Researcher: What surface does this nanobody cover on the Rhodococcus lasso peptide biosynthesis B2 protein?

The target sequence is MSFQTTFERPNRHVSPGMRLLATVCIALSRLLIRLRVTVLVRVLTFLSRTARAANHWQAERSRDAVVVSSIYCAEQNGCLLRSTSASLLCLVRYRRWPAWVVGVQSREPFAAHAWIEVDKVPVGEAKLIAQFRPLIEVPGRP

The starting binder is QVQLVETGGGLVQPGGSLRLSCTASGFDFRDNFMTWYRQAPGKQRELVAVIDVELGKTNYTDSVRGRFTISRDNTKNMVYLQMNSLKPEDTAVYYCNVLGNKSWGQGTQVTVSS

Predicted starting complex, target first:
């Protein structure tokens, strides 16, 4: 018998301490994403200079903690909050920065999406992200 | 109240050049992404080029990379598309837009034919 074929997921191994950090990063990100996009990009660029690029495990665990800690960050509409929070959490927890990326849809409707990457590979959402062309990339230091 | 007016289209031979212009009003031009899309008969509208107006960052669909250049003039609130080495497959109505705006202007027809 298959265990799971729908929205239900296996439990994620996210410690209470990591959930607390994620919650703080989500709260900070809610303030940041109210800024105009250009200002947000400048702030994230400044932060990204303080850290070397994340590896896949660091980025994935950061994203997972954000998704587990906020239902809104788990939803498709929450891409800006999710991606910003994951980058902040990765910086705070691991002192590393996953590339923060905004792209635009290749076909109408004209829309933007935000995500994180390691080595040009999206962390999560790969199928959705294939529809988008990157415009802004905010990587960590090499 | 976003207004976008595309101009500069026309008929041109293969290998020729055109420069499209987009006059933008009704929004904060400097804090936006501006785009060119095109729609060939019977096809979906597709992205051609995008520019972050303030930062000047650009990207292009693969079929036009190296031939088309998007640029802007922040003092005139204008965006341009310089199209070089035009091919018959570039024939389409070209539209400019701003990110988040779901309305389209009339566009400008570009026809590449011998």
């Amino acid at each position: 018998m298959s265990f799971q074929t729908t929205f239900e997921r296996p439990n994620r191994h996210v410690s209470p301490g990591m959930r607390l950090l994620a919650t703080v990063c989500i709260a900070l990100s809610r303030l940041l994403i109210r800024l105009r996009v250009t200002v947000l990009v400048r702030v994230l660029t400044f932060l990204s200079r303080t850290a070397r690029a994340a590896n896949h495990w660091q980025a994935e665990r950061s994203r997972d903690a954000v998704v587990v800690s906020s239902i809104y960050c788990a939803e498709q509409n929450g891409c800006l909050l999710r991606s910003t929070s994951a980058s902040l959490l990765c910086l705070v927890r691991y002192r590393r920065w996953p590339a923060w990326v905004v792209g635009v849809q290749s076909r109408e409707p004209f829309a933007a999406h935000a995500w994180i990457e390691v080595d040009k590979v999206p962390v999560g959402e790969a199928k959705l992200i294939a529809q988008f062309r990157p415009l802004i990339e905010v990587p960590g230091r090499p | 109240q976003v207004q976008l007016v595309e101009t500069g289209g026309g008929l041109v031979q293969p290998g020729g050049s055109l420069r499209l212009s987009c006059t933008a009003s009704g929004f904060d031009f400097r804090d936006n992404f501006m785009t060119w899309y095109r729609q060939a008969p019977g096809k979906q509208r597709e992205l051609v080029a995008v520019i972050d107006v303030e930062l000047g960052k650009t990207n292009y669909t693969d079929s036009v990379r190296g031939r088309f250049t998007i640029s802007r003039d922040n003092t005139k609130n204008m965006v341009y598309l310089q199209m070089n080495s035009l091919k018959p497959e570039d024939t389409a109505v070209y539209y400019c837009n701003v990110l988040g705006n779901k309305s389209w202007g009339q566009g400008t027809q570009v026809t590449v034919s011998s």

Modeller: It covers a largely hydrophobic patch of target strands, including V104, A111, A112, L135 and I136, beside loop residue F110 and helix residues T38 and V41. R36 and R133 add positive charge. Numbering is sequential along each chain, with no antibody scheme. All structures and binding effects here are computed predictions, not laboratory measurements.

Researcher: Binder N59 touches target R133 and hydrogen-bonds to P134's backbone, while binder L99 rests on target V104, F110, A111 and A112. What do N59W and L99F do?

Modeller: Computed binding goes down sharply, and no reliable pose emerges. Either aromatic ring may be too bulky for its site.

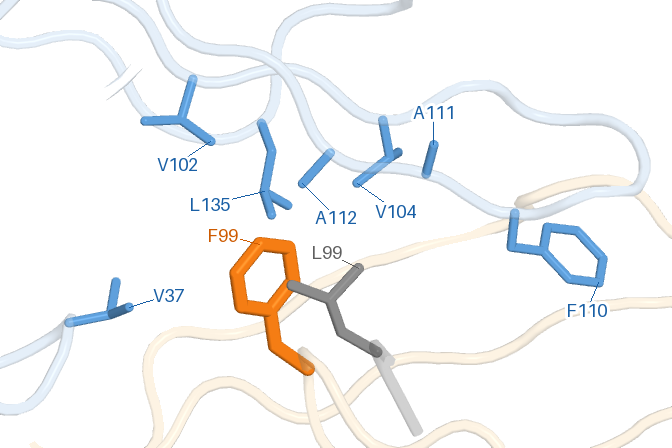
Binder mutation L99F, old side chain gray and new orange, with target residues including F110, A111 and A112 in blue. Only one of the repeated predictions is pictured each time, with dashes for its possible hydrogen bonds; only those that persist from model to model count as bonds in the text.

Researcher: What about D28E with D31K? Binder D28 has no stable contact, and D31 forms a salt bridge with target R36.

Modeller: Computed binding goes down, leaving the binder's placement uncertain. Lysine may repel that arginine, though neither mutation is isolated.

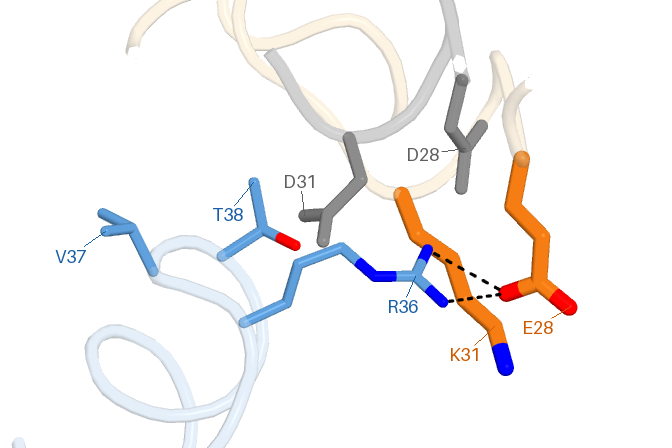
D31K and D28E, with target R36, V37 and T38.

Researcher: Binder R30 lacks a steady partner, and D52 grazes target T38 and I136. How do R30L and D52Y fare?

Modeller: Computed binding goes up greatly, making this the working design. Y52 lies against target V37 and I136 and hydrogen-bonds to T38, including its backbone. Binder E54 also bonds to T38, while L30 only brushes target R36. Tyrosine plausibly suits this spot by combining a nonpolar ring with a hydroxyl, although the mutations come together.

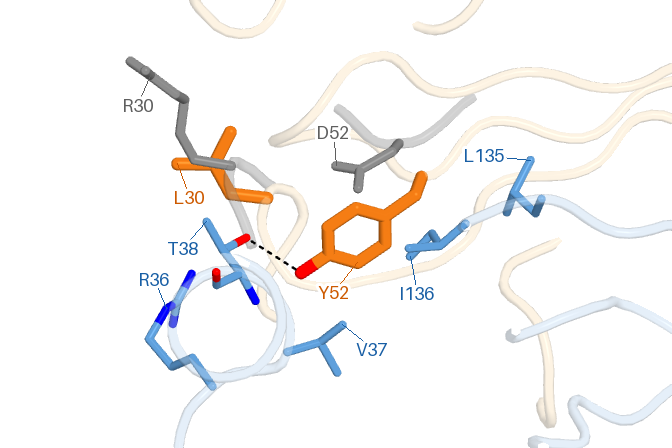
D52Y and R30L, with target R36, V37, T38 and I136.

Researcher: And L30R with N32S, where binder L30 skims target R36 and N32 makes no lasting contact?

Modeller: Computed binding holds about level, so neither is kept. Their contacts stay similar, though binder E54 loses its bonds to target R36 and T38. This suggests Y52 matters more than L30.

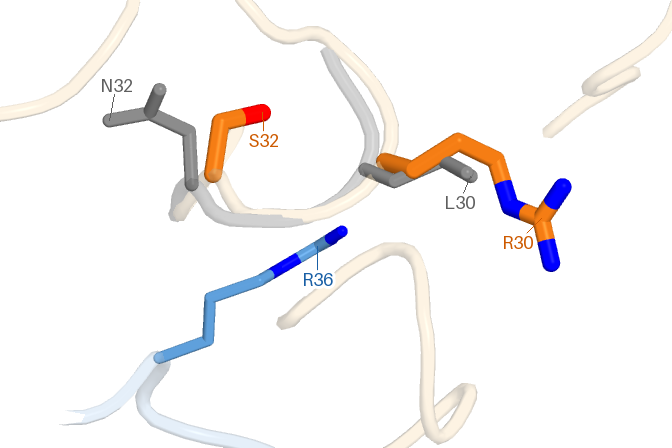
L30R and N32S, with target R36.

Researcher: Binder V50 sits against target V104 and L135. What follows from V50P?

Modeller: Computed binding goes up, and P50 joins the working design. Proline keeps both partners. Binder F33 and T35 gain target F110, and binder R45 pairs with target E108, while bonds to target S106 and R133 disappear. The rigid ring may subtly reposition its neighbours.

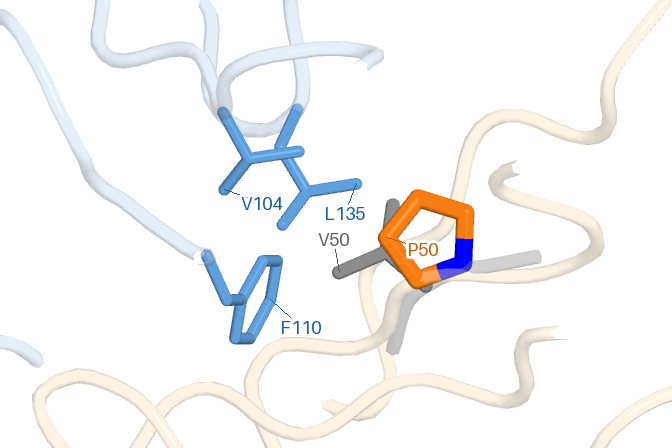
V50P, with target V104, F110 and L135.

Researcher: Binder D31 now touches target R36 and bonds to V37's backbone; binder V98 grazes target F110. What of D31Q with V98L?

Modeller: For this variant, computed binding goes down. Q31 keeps R36 but loses the backbone bond, L98 has no steady contact, and binder D28 loses a salt bridge to R36. Either mutation could be responsible.

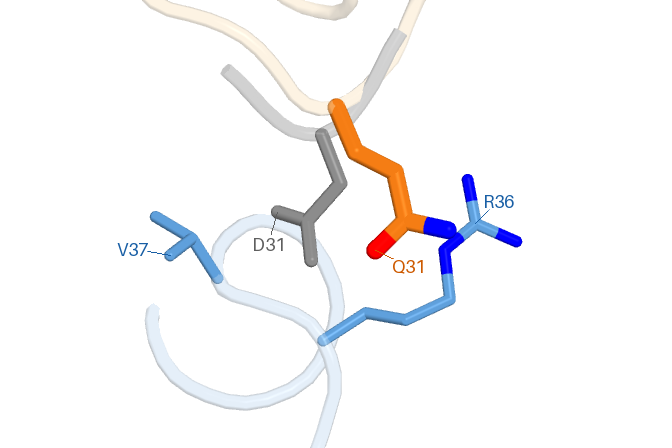
D31Q, with target R36 and V37.

Researcher: What does L99V do, given that leucine meets target F110, A111 and A112?

Modeller: It sends computed binding down. Valine keeps both alanines but appears too short to reach F110, which binder F33 and T35 also lose.

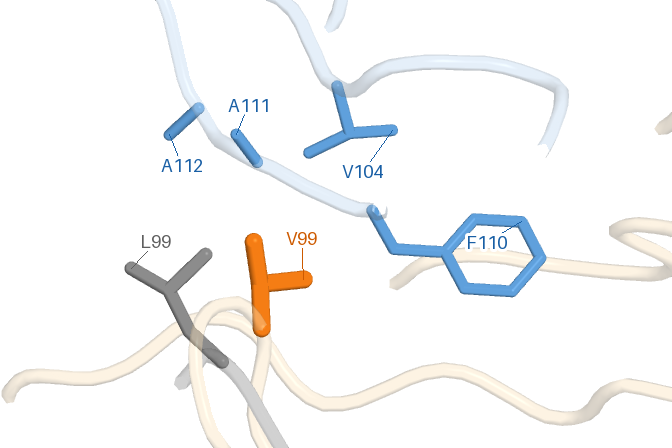
L99V, with target F110, A111 and A112.

Researcher: Binder L55 covers target T38 and V41, and binder T58 brushes target L135. How about L55N with T58I?

Modeller: Computed binding goes far down. Neither new residue holds a contact, and the binder shifts. Polar asparagine probably suits the helix surface poorly, but T58I may contribute.

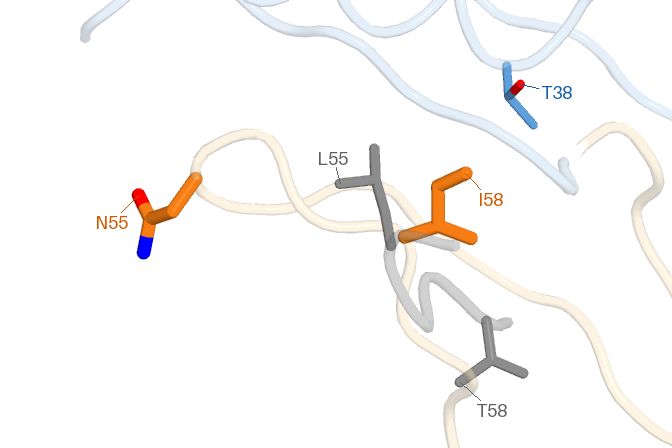
L55N and T58I, with target T38 and the old binder laid onto the new pose.

Researcher: And V98Y, replacing the valine that skims target F110?

Modeller: Computed binding goes down. Tyrosine finds no stable partner, and F110 trades binder F33 and T35 for binder W104. The larger ring may disturb nearby packing.

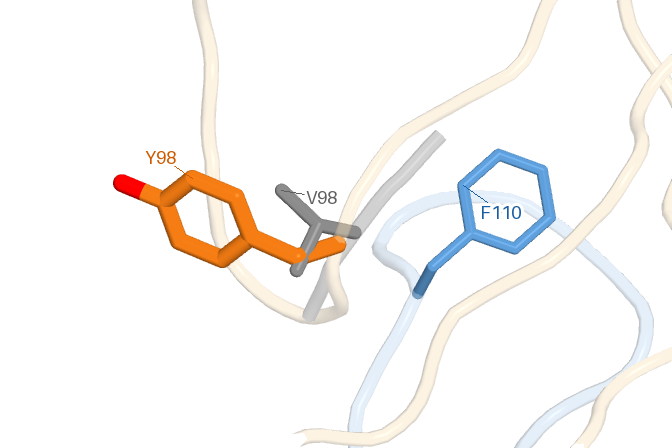
V98Y, with target F110.

Researcher: Binder D28 pairs with target R36, and binder F33 spans target V102, V104, F110, L135 and I136. What happens with D28W and F33Y?

Modeller: Together they bring computed binding down. W28 loses R36, although binder D31 gains a salt bridge there, and Y33 gives up V104 and I136. Either loss might matter.

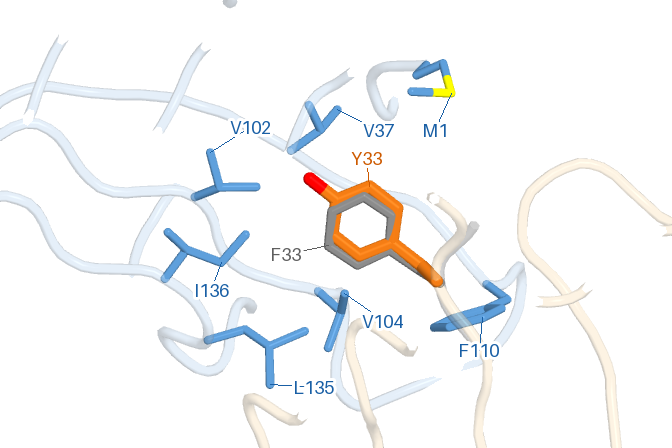
F33Y, with target V102, V104, F110, L135 and I136.

Researcher: Take P50M with L55T. Proline contacts target V104 and L135, and leucine contacts target T38 and V41.

Modeller: Computed binding goes down steeply. M50 keeps its partners and adds target R133, but T55 leaves the helix and binder F33 loses target V102, V104 and F110. Both methionine's bulk and the missing leucine are plausible causes.

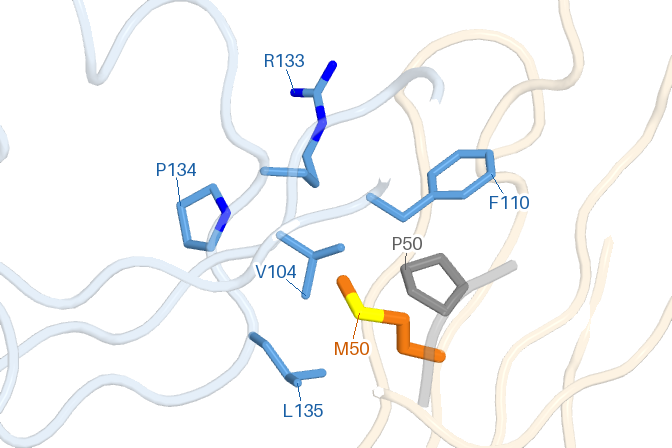
P50M, with target V104, R133 and L135.

Researcher: Suppose F33Y, on that hydrophobic patch, accompanies D31T, where aspartate meets target R36 and V37's backbone?

Modeller: Computed binding is essentially unchanged, and the working design stays. T31 keeps R36, Y33 again loses target V104 and I136, and binder D28's salt bridge disappears. Those losses seem tolerable here, perhaps offset by a new hydrogen bond from binder Q44 to target R107.

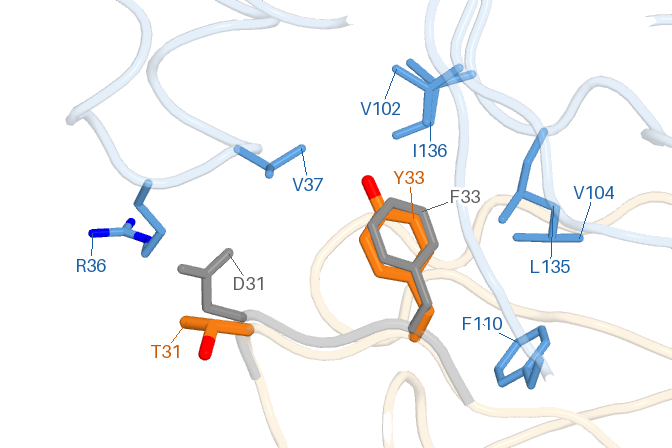
F33Y and D31T, with target R36, V102, F110 and L135.

Researcher: What about D28E with V98Y, changing the aspartate paired with target R36 and the valine beside target F110?

Modeller: Computed binding goes down a long way. Neither replacement makes steady contact. Since V98Y alone costs less, glutamate probably adds harm, perhaps because its extra length misplaces the charge.

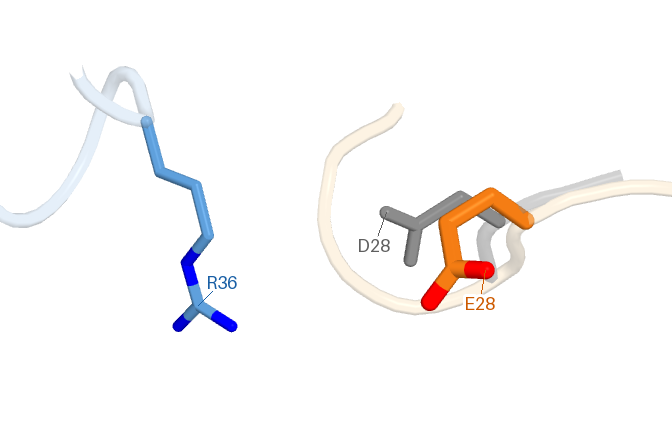
D28E, with target R36.

Researcher: How does F33L fare, replacing the ring that spans target V102, V104, F110, L135 and I136?

Modeller: This mutation takes computed binding sharply down. Leucine retains only V104 and L135, suggesting that the patch needs a broad aromatic face.

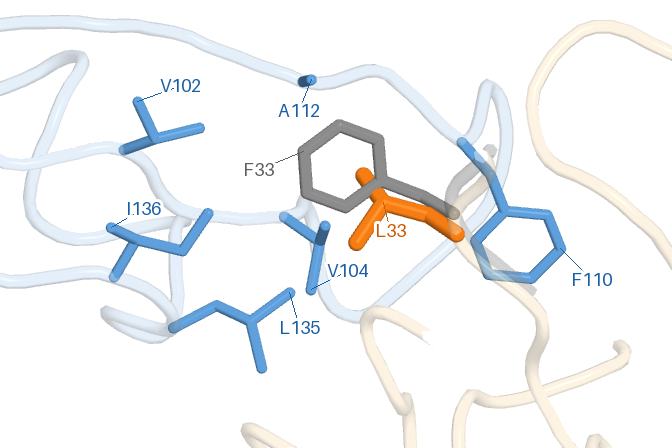
F33L, with target V102, V104, F110, L135 and I136.

Researcher: Binder L30 grazes target R36, and binder L99 rests on target F110, A111 and A112. What do L30G and L99K give?

Modeller: Computed binding goes down. Both positions keep their contacts, while hydrogen bonds to target T38 and R133 vanish elsewhere. Charge against a nonpolar surface could be costly, as could glycine's flexibility.

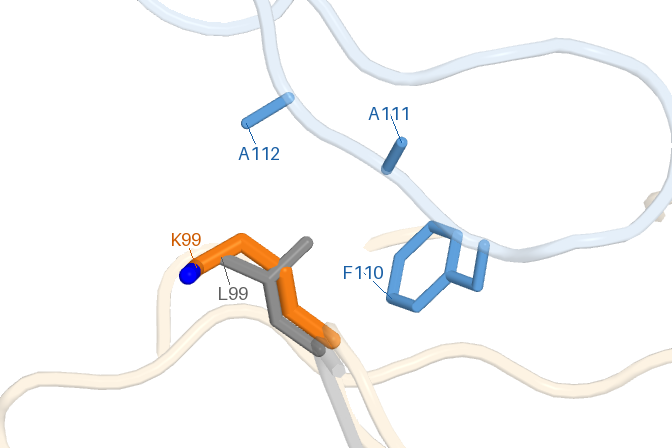
L99K, with target F110, A111 and A112.

Researcher: And V98T, at that light contact with target F110?

Modeller: With threonine, computed binding goes down. It has no lasting contact, and packing around F110 rearranges much as with V98Y. Its shape resembles valine's, so polarity may be the problem.

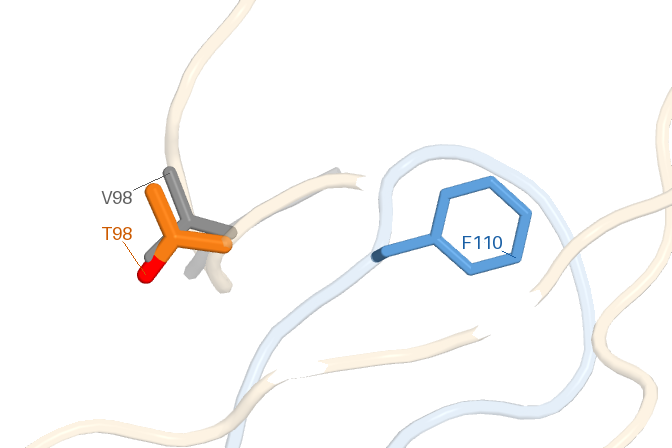
V98T, with target F110.

Researcher: Binder N32 has no steady partner, while N59 hydrogen-bonds to target R133 and P134. What comes of N32S with N59S?

Modeller: Computed binding goes up, and both are kept. S32 still lacks a partner; S59 nestles against target R133 and L135 and retains the bond to P134's backbone. Binder L47 regains its backbone bond to target S106, though binder F33 and T35 lose target F110. The smaller residue at 59 may fit more closely, but its effect is not isolated.

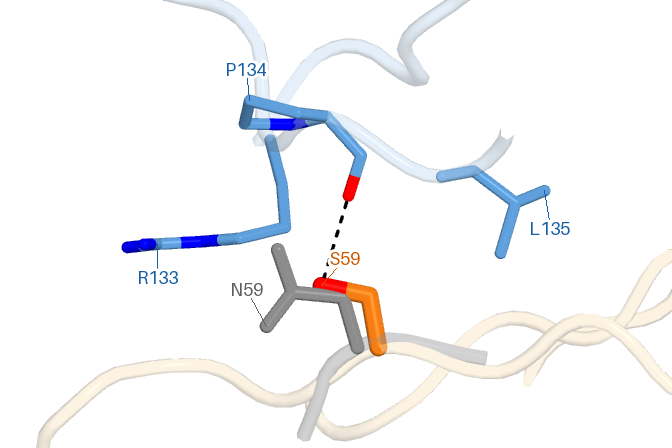
N59S, with target R133, P134 and L135.

Researcher: Which design is best overall?

Modeller: The one carrying R30L, N32S, V50P, D52Y and N59S, with a confidently predicted interface and computed binding far above the start. Its sequence is QVQLVETGGGLVQPGGSLRLSCTASGFDFLDSFMTWYRQAPGKQRELVAPIYVELGKTSYTDSVRGRFTISRDNTKNMVYLQMNSLKPEDTAVYYCNVLGNKSWGQGTQVTVSS

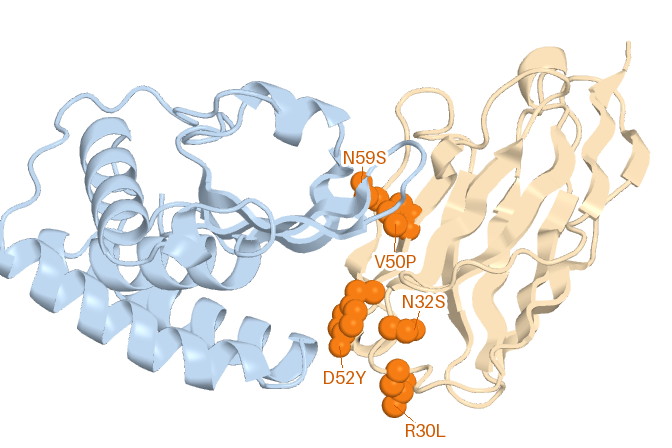
The final complex, target pale blue and binder pale orange, with side chains that differ from the start as orange spheres.

Researcher: What does this target want from a binder?

Modeller: The predictions favor a hydrophobic centre: an aromatic ring at binder 33, proline at 50 over target V104 and L135, and leucine at 99 against target F110, A111 and A112. At the target helix, they favor binder Y52 for packing and hydrogen bonding, alongside nonpolar L55. Around the edge, the best design has small, polar S59, with acidic D28 and E54 facing target R36 and binder D62 facing target R133.

They disfavor removing the ring at binder 33, shortening L99, or making V98 bulkier or polar, despite its slight contact. Less certainly, because the mutations come in pairs, they also disfavor polar residues at 55, lysine at 31 or 99, larger residues at 28, and aromatic bulk at 59 or 99.